Minibinder design against a bacterial DUF1874 domain-containing protein

Target sequence: MEKSLPIAILNGAIITAEGEYSCRTISLEEAKQLVRSASNIISAVGHQATAEILTDLLETEVTLNRIDFQQETGQQALVFKLNSRPPEGVVLSRKEIEELGYQFQLLSKHL

Starting binder sequence: QSLEREFREFFREYATELLERALEEEGDEDVVVHLRVRFEEDDDGTLIFTLIFRVGGEEFEYVYRLRQQ

Here is the predicted structure of the unmutated complex.
């Protein structure tokens, strides 16, 4: 039985080391399922507005957590990308989030 | 600060950007990339970062020079 690493939630891709990575675009529904099935998640989201948007979209609490994230071998990262920067101090409705546009990617570190 | 911070910033700025461009070129398919970095310091203290990026059987080198004060 192998240990499972937490799934990281990132605001944009963060690559900090040599390695072999795979990346693909995934749907919101895939992202929700990934988070729901995970044993643990770790947030590396350092912007409050983004954490609130993610909490709404994923239907799971994503906390503000400013850390120096470094992906481990075998770890999956759910990468969230907004098409535009959200305004500070404003809670966006789901409609406003959809109008901004966003994308999820699954970033995996194999080596 | 330290050389470690410089490496992290270099990777974050350039490796991430190259991955994103590779994803755009491949569309919705999985993109597999190999990233390596070679670090050197020149005689005059210039830091030389060589990012070696391999995707789809092709290999690219990007050389960046950072002059220290």
């Amino acid at each position: 039985m192998e240990k499972s690493l937490p799934i990281a939630i990132l605001n944009g891709a963060i690559i900090t080391a040599e390695g072999e990575y795979s990346c693909r675009t995934i749907s919101l529904e895939e992202a929700k399922q990934l988070v729901r099935s995970a044993s643990n998640i770790i947030s590396a989201v350092g912007h409050q507005a983004t954490a609130e948007i993610l909490t709404d979209l994923l239907e799971t609490e994503v906390t503000l957590n400013r850390i120096d994230f470094q992906q481990e071998t075998g770890q999956q990262a759910l990468v969230f990308k907004l098409n535009s920067r959200p305004p500070e101090g404003v809670v966006l409705s789901r409609k406003e989030i959809e109008e901004l546009g966003y994308q999820f990617q699954l970033l995996s570190k194999h080596l | 600060q330290s050389l470690e911070r410089e490496f992290r910033e270099f990777f974050r700025e350039y490796a991430t950007e190259l991955l994103e461009r590779a994803l755009e070129e491949e569309g919705d398919e999985d993109v597999v990339v190999h990233l390596r970095v070679r670090f050197e310091e020149d005689d005059d203290g210039t830091l030389i970062f060589t990012l070696i990026f391999r995707v789809g059987g092709e290999e690219f080198e990007y050389v960046y020079r950072l002059r220290q004060q």

All structures and binding effects described here come from computation, and none has been measured.

Round 1. V33F on the target: probable large improvement. Position 33 lies in the binder's first strand, which pairs edge to edge with a target strand. Valine makes a backbone hydrogen bond to target Y21 and rests against that residue. Phenylalanine keeps both interactions and also reaches target I15 and L107, so the larger ring probably fills a hydrophobic patch that valine leaves partly uncovered. The variant becomes the current lead.

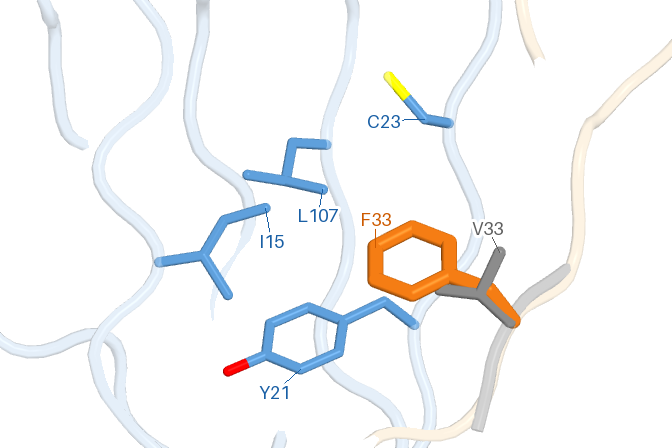
V33F beside target I15, Y21, C23 and L107, with the old side chain in gray, the new one in orange and target residues in blue. These views use one predicted model apiece and draw its polar contacts as dashes; the text follows the consensus of the predictions, so the two can differ.

Round 2. The L23V+L35F variant's engagement with the target likely fades sharply. In the binder's first helix, the shorter V23 still meets target C23. In the first strand, F35 keeps the backbone hydrogen bond to target G19 but trades leucine's contact with target Y21 for one with I15. The ring may fit poorly there, although either mutation could be responsible. Neither is kept.

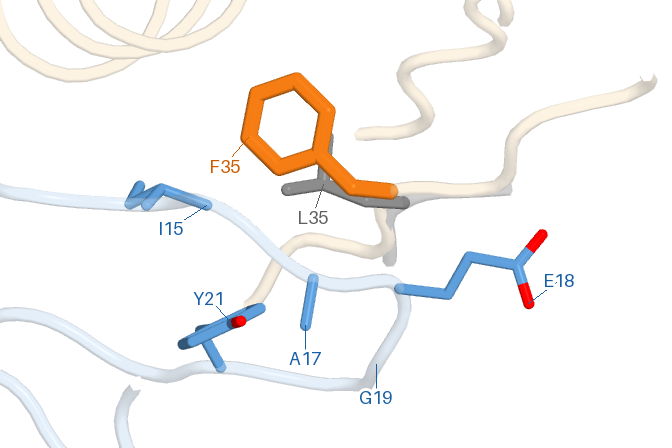
L35F with target I15, A17, E18, G19 and Y21.

Round 3. Judged against the current lead, R8Q+R12L is predicted to confer diminished binding. Both sites are in the first helix. Binder R8 only grazes target T16, and glutamine makes no lasting contact, while L12 lies against target I15 where arginine lay against I14. Nearby, binder F11 loses target T16 and A17, and binder A15 loses target I15. The helix may be seated less snugly, and the pair is dropped.

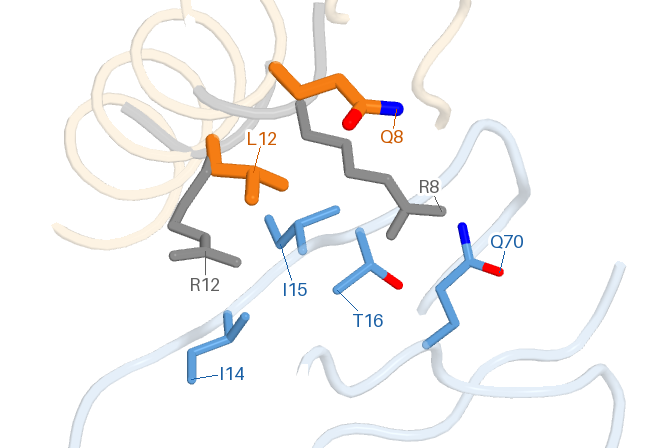
R8Q+R12L with target I14, I15, T16 and Q70.

Round 4. Versus the current lead, D30E+V37A is expected to bind better. In the loop before the first strand, binder D30 forms a salt bridge with target R24. The longer glutamate loses that bridge but stays against R24, and it now touches and hydrogen bonds to target S22. Farther along the strand, A37 retains valine's contact and backbone hydrogen bond with target E18. The added reach of E30 is a plausible explanation, but the mutations are not tested separately. Both go into the new lead.

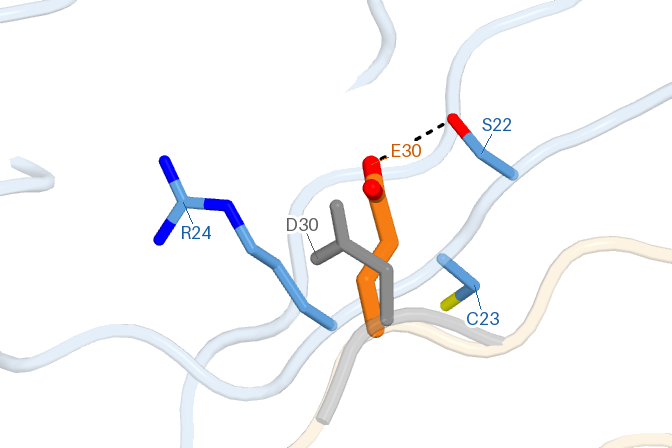
D30E with target S22, C23 and R24.

Round 5. What is modeled here is R12Q, and it appears to leave binding unaffected. Binder R12 touches target I14 and makes a backbone hydrogen bond with target I15. Glutamine keeps the I14 contact and bonds instead to the backbone of target A13, while binder R8 picks up target D68. A positive charge seems unnecessary at position 12. The lead is unchanged.

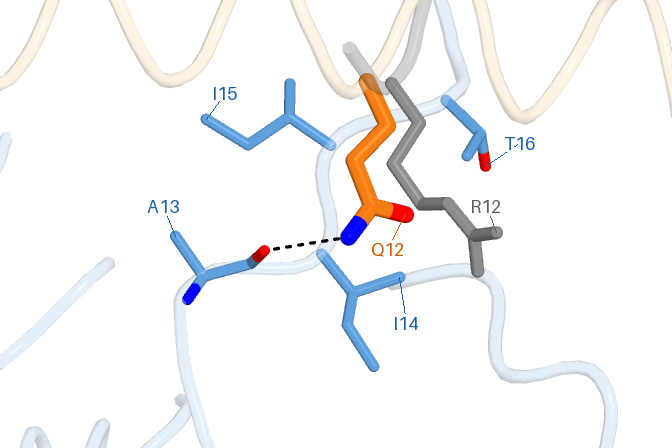
R12Q with target A13, I14, I15 and T16.

Round 6. The predicted effect of L35I+F53Q on binding is negative. Binder I35 preserves leucine's interactions with target G19 and Y21 and adds a contact with E18. Position 53, in the binder's second strand, makes no sustained target contact with either side chain. Yet the first helix shifts its interactions, with binder R8 leaving target T16 and hydrogen bonds rearranging around target A13 and I15. Replacing an aromatic residue with a polar one may disturb the fold that supports this helix. The pair is not kept.

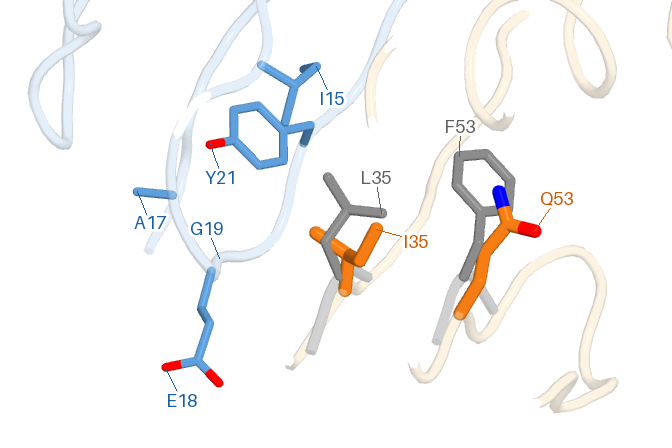
L35I+F53Q, with target I15, A17, E18, G19 and Y21 drawn.

Round 7. V32H+F33A on the target: probable severe impairment. In the first strand, histidine settles against target S22, which valine only brushes. Alanine at binder position 33 keeps the backbone hydrogen bond to target Y21 but gives up the ring's packing with I15, Y21 and L107. Uncovering that patch is the likeliest cost, though this round cannot separate the two mutations. The lead stands.

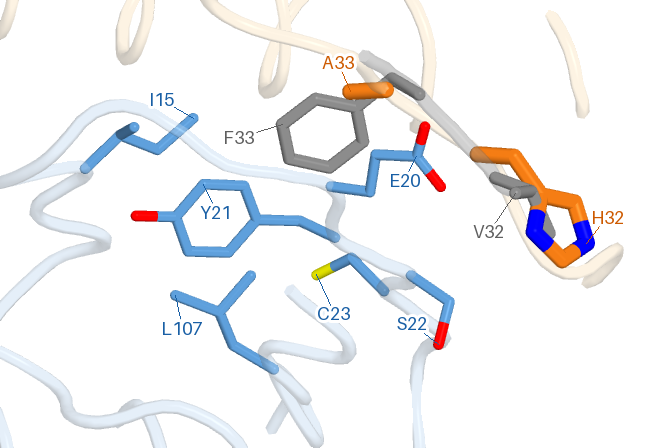
V32H+F33A with target I15, E20, Y21, S22, C23 and L107.

Round 8. The L35I variant's engagement with the target likely remains steady. Like leucine, isoleucine bonds through its backbone to target G19 and sits against Y21. Elsewhere, binder L19 gains a contact with target I15 as binder R12 loses its hydrogen bond to that residue. Since L35I alone is tolerated, F53Q is the more likely source of the loss in round 6. The lead keeps leucine.

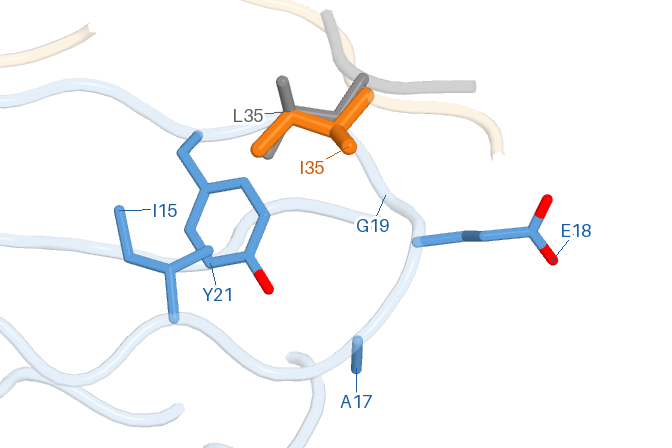
L35I with target I15, A17, E18, G19 and Y21.

Round 9. Judged against the current lead, R8K+F33Y is predicted to confer greatly diminished binding. In the first helix, lysine loses arginine's contact with target T16 and only skims Q70. Binder Y33 holds on to target Y21 but no longer engages I15 or L107. Its added hydroxyl may be hard to accommodate among these nonpolar side chains, although R8K could share the blame. Both are discarded.

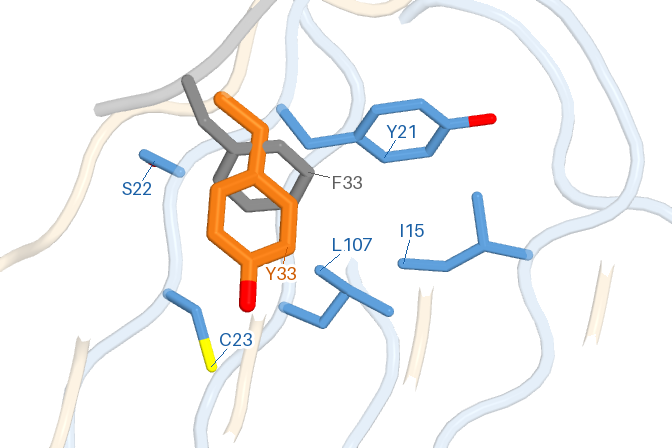
F33Y with target I15, Y21, S22, C23 and L107.

Round 10. Versus the current lead, F33A is expected to bind worse. The backbone hydrogen bond to target Y21 survives, but a methyl group cannot replace the ring against target I15, Y21 and L107. This single mutation isolates the side chain's contribution and suggests that strand pairing works best with hydrophobic packing beside it. The drop is smaller than in round 7, so V32H may add a cost when the ring is missing. F33 stays.

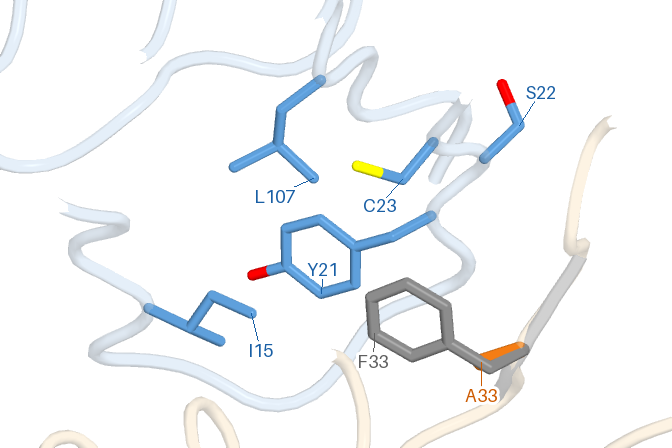
F33A with target I15, Y21, S22, C23 and L107.

Round 11. Here the model is of A15I+E20A, and it appears to impair binding substantially. Both sites are in the first helix. The new isoleucine touches target I15, as alanine does, but brings more bulk. Binder E20A removes the salt bridge to target K81 and leaves only a faint contact. Binder F11 also loses target A17 and E18, and R12 loses its backbone hydrogen bond. Crowding at position 15, loss of the polar link to K81, or both could displace the helix. Neither mutation is retained.

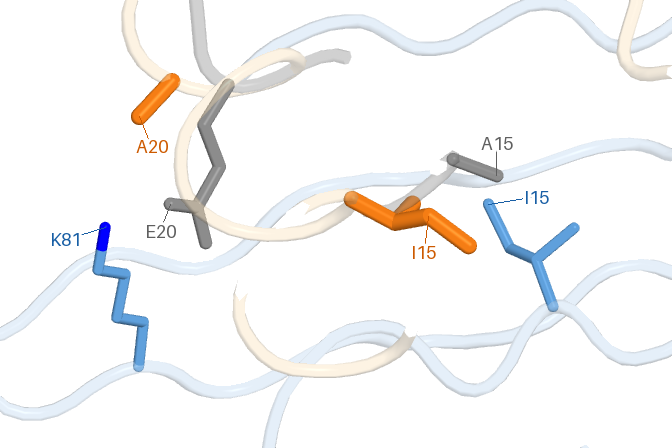
A15I+E20A with target I15 and K81.

Round 12. The predicted effect of L23F on binding is neutral. From the first helix, phenylalanine keeps leucine's contact with target C23 and extends to Q105. In the adjoining loop, binder E29 gains a backbone hydrogen bond to target T25, while E30 loses its packing against target S22. The site seems to have room for a larger residue, but the gains and losses may cancel. The lead is unchanged.

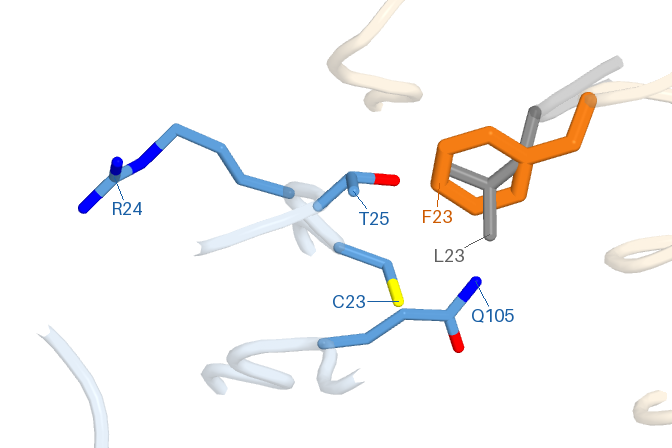
L23F with target C23, R24, T25 and Q105.

Round 13. R12Y+F33R on the target: probable severe impairment. The variant cannot be placed reliably on the target, so there are no new contacts to interpret. In the lead, binder R12 runs along target I14 and I15, and F33 covers target I15, Y21 and L107. Putting a charged arginine into that hydrophobic patch is a plausible cause, though the part played by R12Y is unknown. Both are set aside.

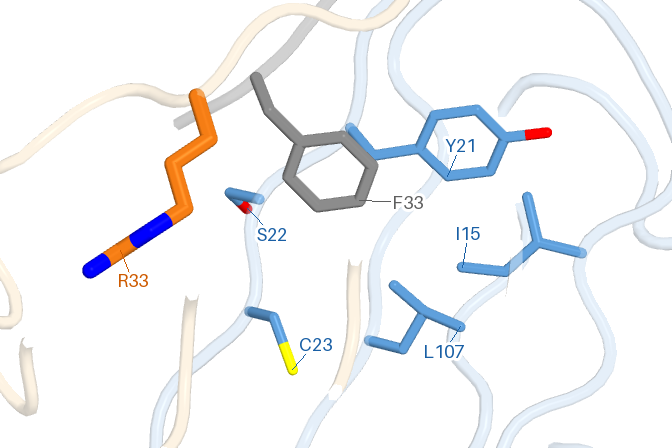
F33R, overlaid on the earlier design's pose, with target I15, Y21, S22, C23 and L107.

Round 14. The F11L+L23M variant's engagement with the target likely intensifies. Both mutations lie in the first helix. Binder F11 spans target I15 through E18, whereas leucine touches only T16. Flexible M23 keeps target C23 and adds R24 and Q105. Meanwhile, binder L19 gains target I15, L35 moves from target Y21 to E18, and A37 stops resting against target E18. The smaller residue at 11 and longer reach at 23 may let the helix settle better, but neither can take the credit alone. This pair is carried into the new lead.

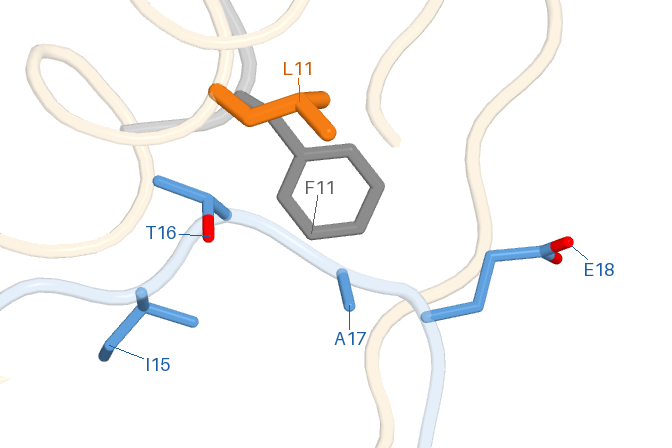
F11L with target I15, T16, A17 and E18.

Round 15. Judged against the current lead, L35I+A37S confers no predicted change in binding. In the first strand, isoleucine adds target I15 and Y21 to leucine's contact with E18, while binder E20 packs less against target K81. The backbone hydrogen bonds from binder 35 to target G19 and from 37 to target E18 both persist, which may explain the tolerance. Extra contacts bring no evident benefit here, and the lead stands.

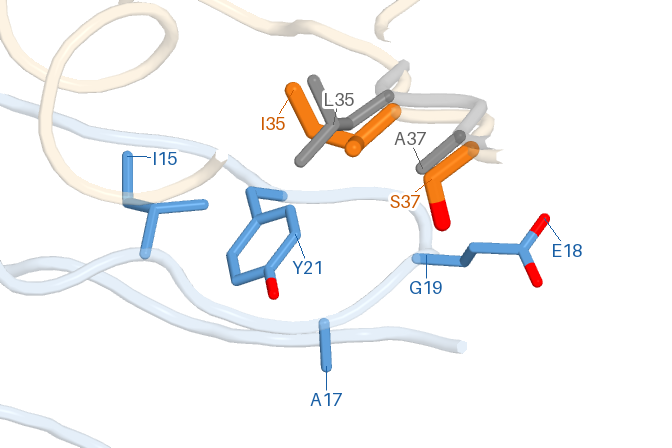
L35I+A37S with target I15, A17, E18, G19 and Y21.

Round 16. Versus the current lead, E20N+F33A is expected to bind far worse. Asparagine at binder position 20 replaces the salt bridge and packing against target K81 with a hydrogen bond. Alanine again uncovers target I15, Y21 and L107. F33A is already unfavorable by itself, and a weaker link to K81 may compound the loss. Neither mutation is kept.

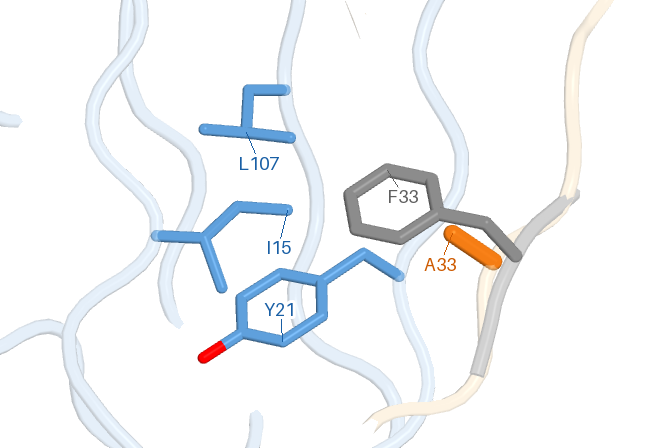
F33A with target I15, Y21 and L107.

Round 17. Modeling F33A+H34S suggests that it strongly impairs binding. Binder A33 retains only its backbone hydrogen bond to target Y21. Next along the strand, histidine and serine alike make only glancing contact with target G19 and E20. The missing ring probably accounts for part of the loss, but the contacts do not explain why it exceeds that in round 10. The lead stays as it is.

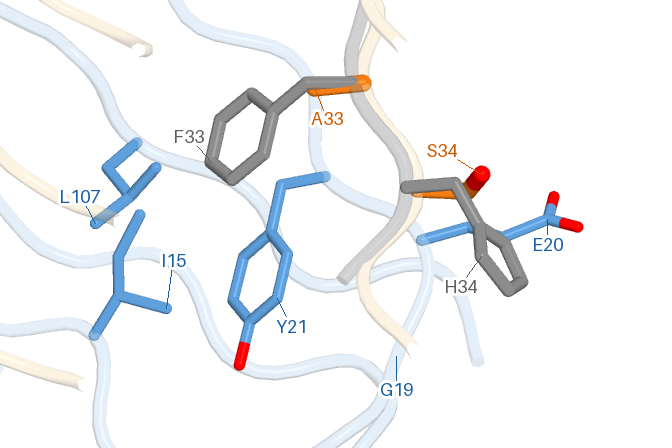
F33A+H34S with target I15, G19, E20, Y21 and L107.

Round 18. The computed effect of E20N+V32H on binding is neutral. Binder N20 hydrogen bonds to target K81 in place of the salt bridge, and H32 leans on target S22, which valine scarcely reaches. Each mutation appears earlier in a sharply weaker variant containing F33A. With the ring present they are tolerated together, suggesting that a neutral polar partner can suffice for K81. The pair is not adopted.

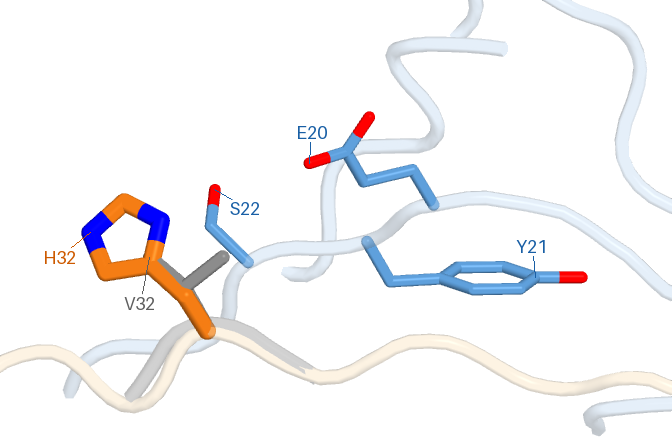
V32H with target E20, Y21 and S22.

Round 19. R12I+V32T on the target: probable wash. Binder I12 keeps target I14 and adds T16 but loses the backbone hydrogen bond to target I15. Threonine at 32 is as loosely engaged as valine with target E20, Y21 and S22. Binder R8 gains target D68 and a hydrogen bond to the backbone of F69, while binder E20 loses packing against target K81. These exchanges seem to balance, and the lead is retained.

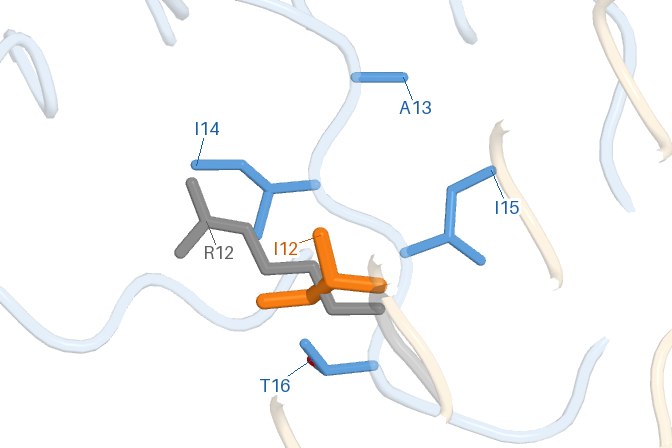
R12I with target A13, I14, I15 and T16.

The best design overall is the round 14 lead, carrying F11L+L23M+D30E+F33F's neighbors unchanged aside, in full F11L+L23M+D30E+V33F+V37A. It is predicted to bind far better than the starting binder, and its interface is modeled with confidence.

Final binder sequence: QSLEREFREFLREYATELLERAMEEEGDEEVVFHLRARFEEDDDGTLIFTLIFRVGGEEFEYVYRLRQQ

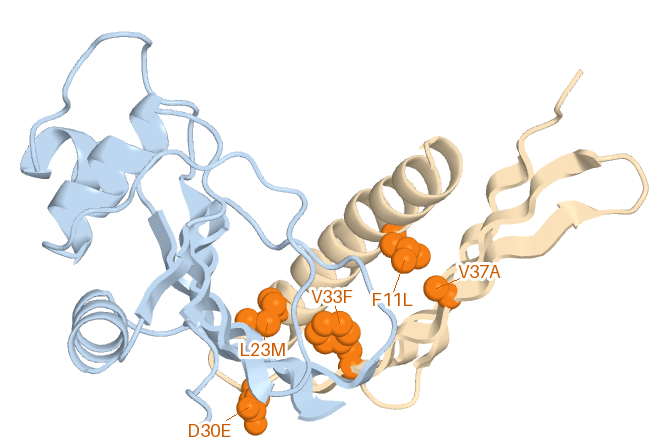
The whole final complex, with the target in pale blue, the binder in pale orange and side chains that differ from the start as orange spheres.

The predictions favor a binder strand that pairs with the target's exposed edge, with backbone hydrogen bonds from binder positions 31, 33, 35 and 37 to target C23, Y21, G19 and E18. The clearest side-chain preference is phenylalanine at 33, covering target I15, Y21 and L107. Valine and alanine fare worse there, as do the pairs containing tyrosine or arginine. Position 35 suits leucine or isoleucine, and 37 can be small. Glutamate at 30, favored together with A37, reaches target S22 and R24.

Along the binder's first helix, the models favor L11 together with M23, with L19 against target I15 and C23. They also support keeping R8, a small residue at 15 and a polar partner for target K81 at 20, though this evidence comes from paired mutations. Positions 12 and 32 accept some variation while F33 is present. Besides losing that ring, the changes to avoid are L23V+L35F, A15I+E20A and probably a polar replacement for F53, which seems to matter without touching the target.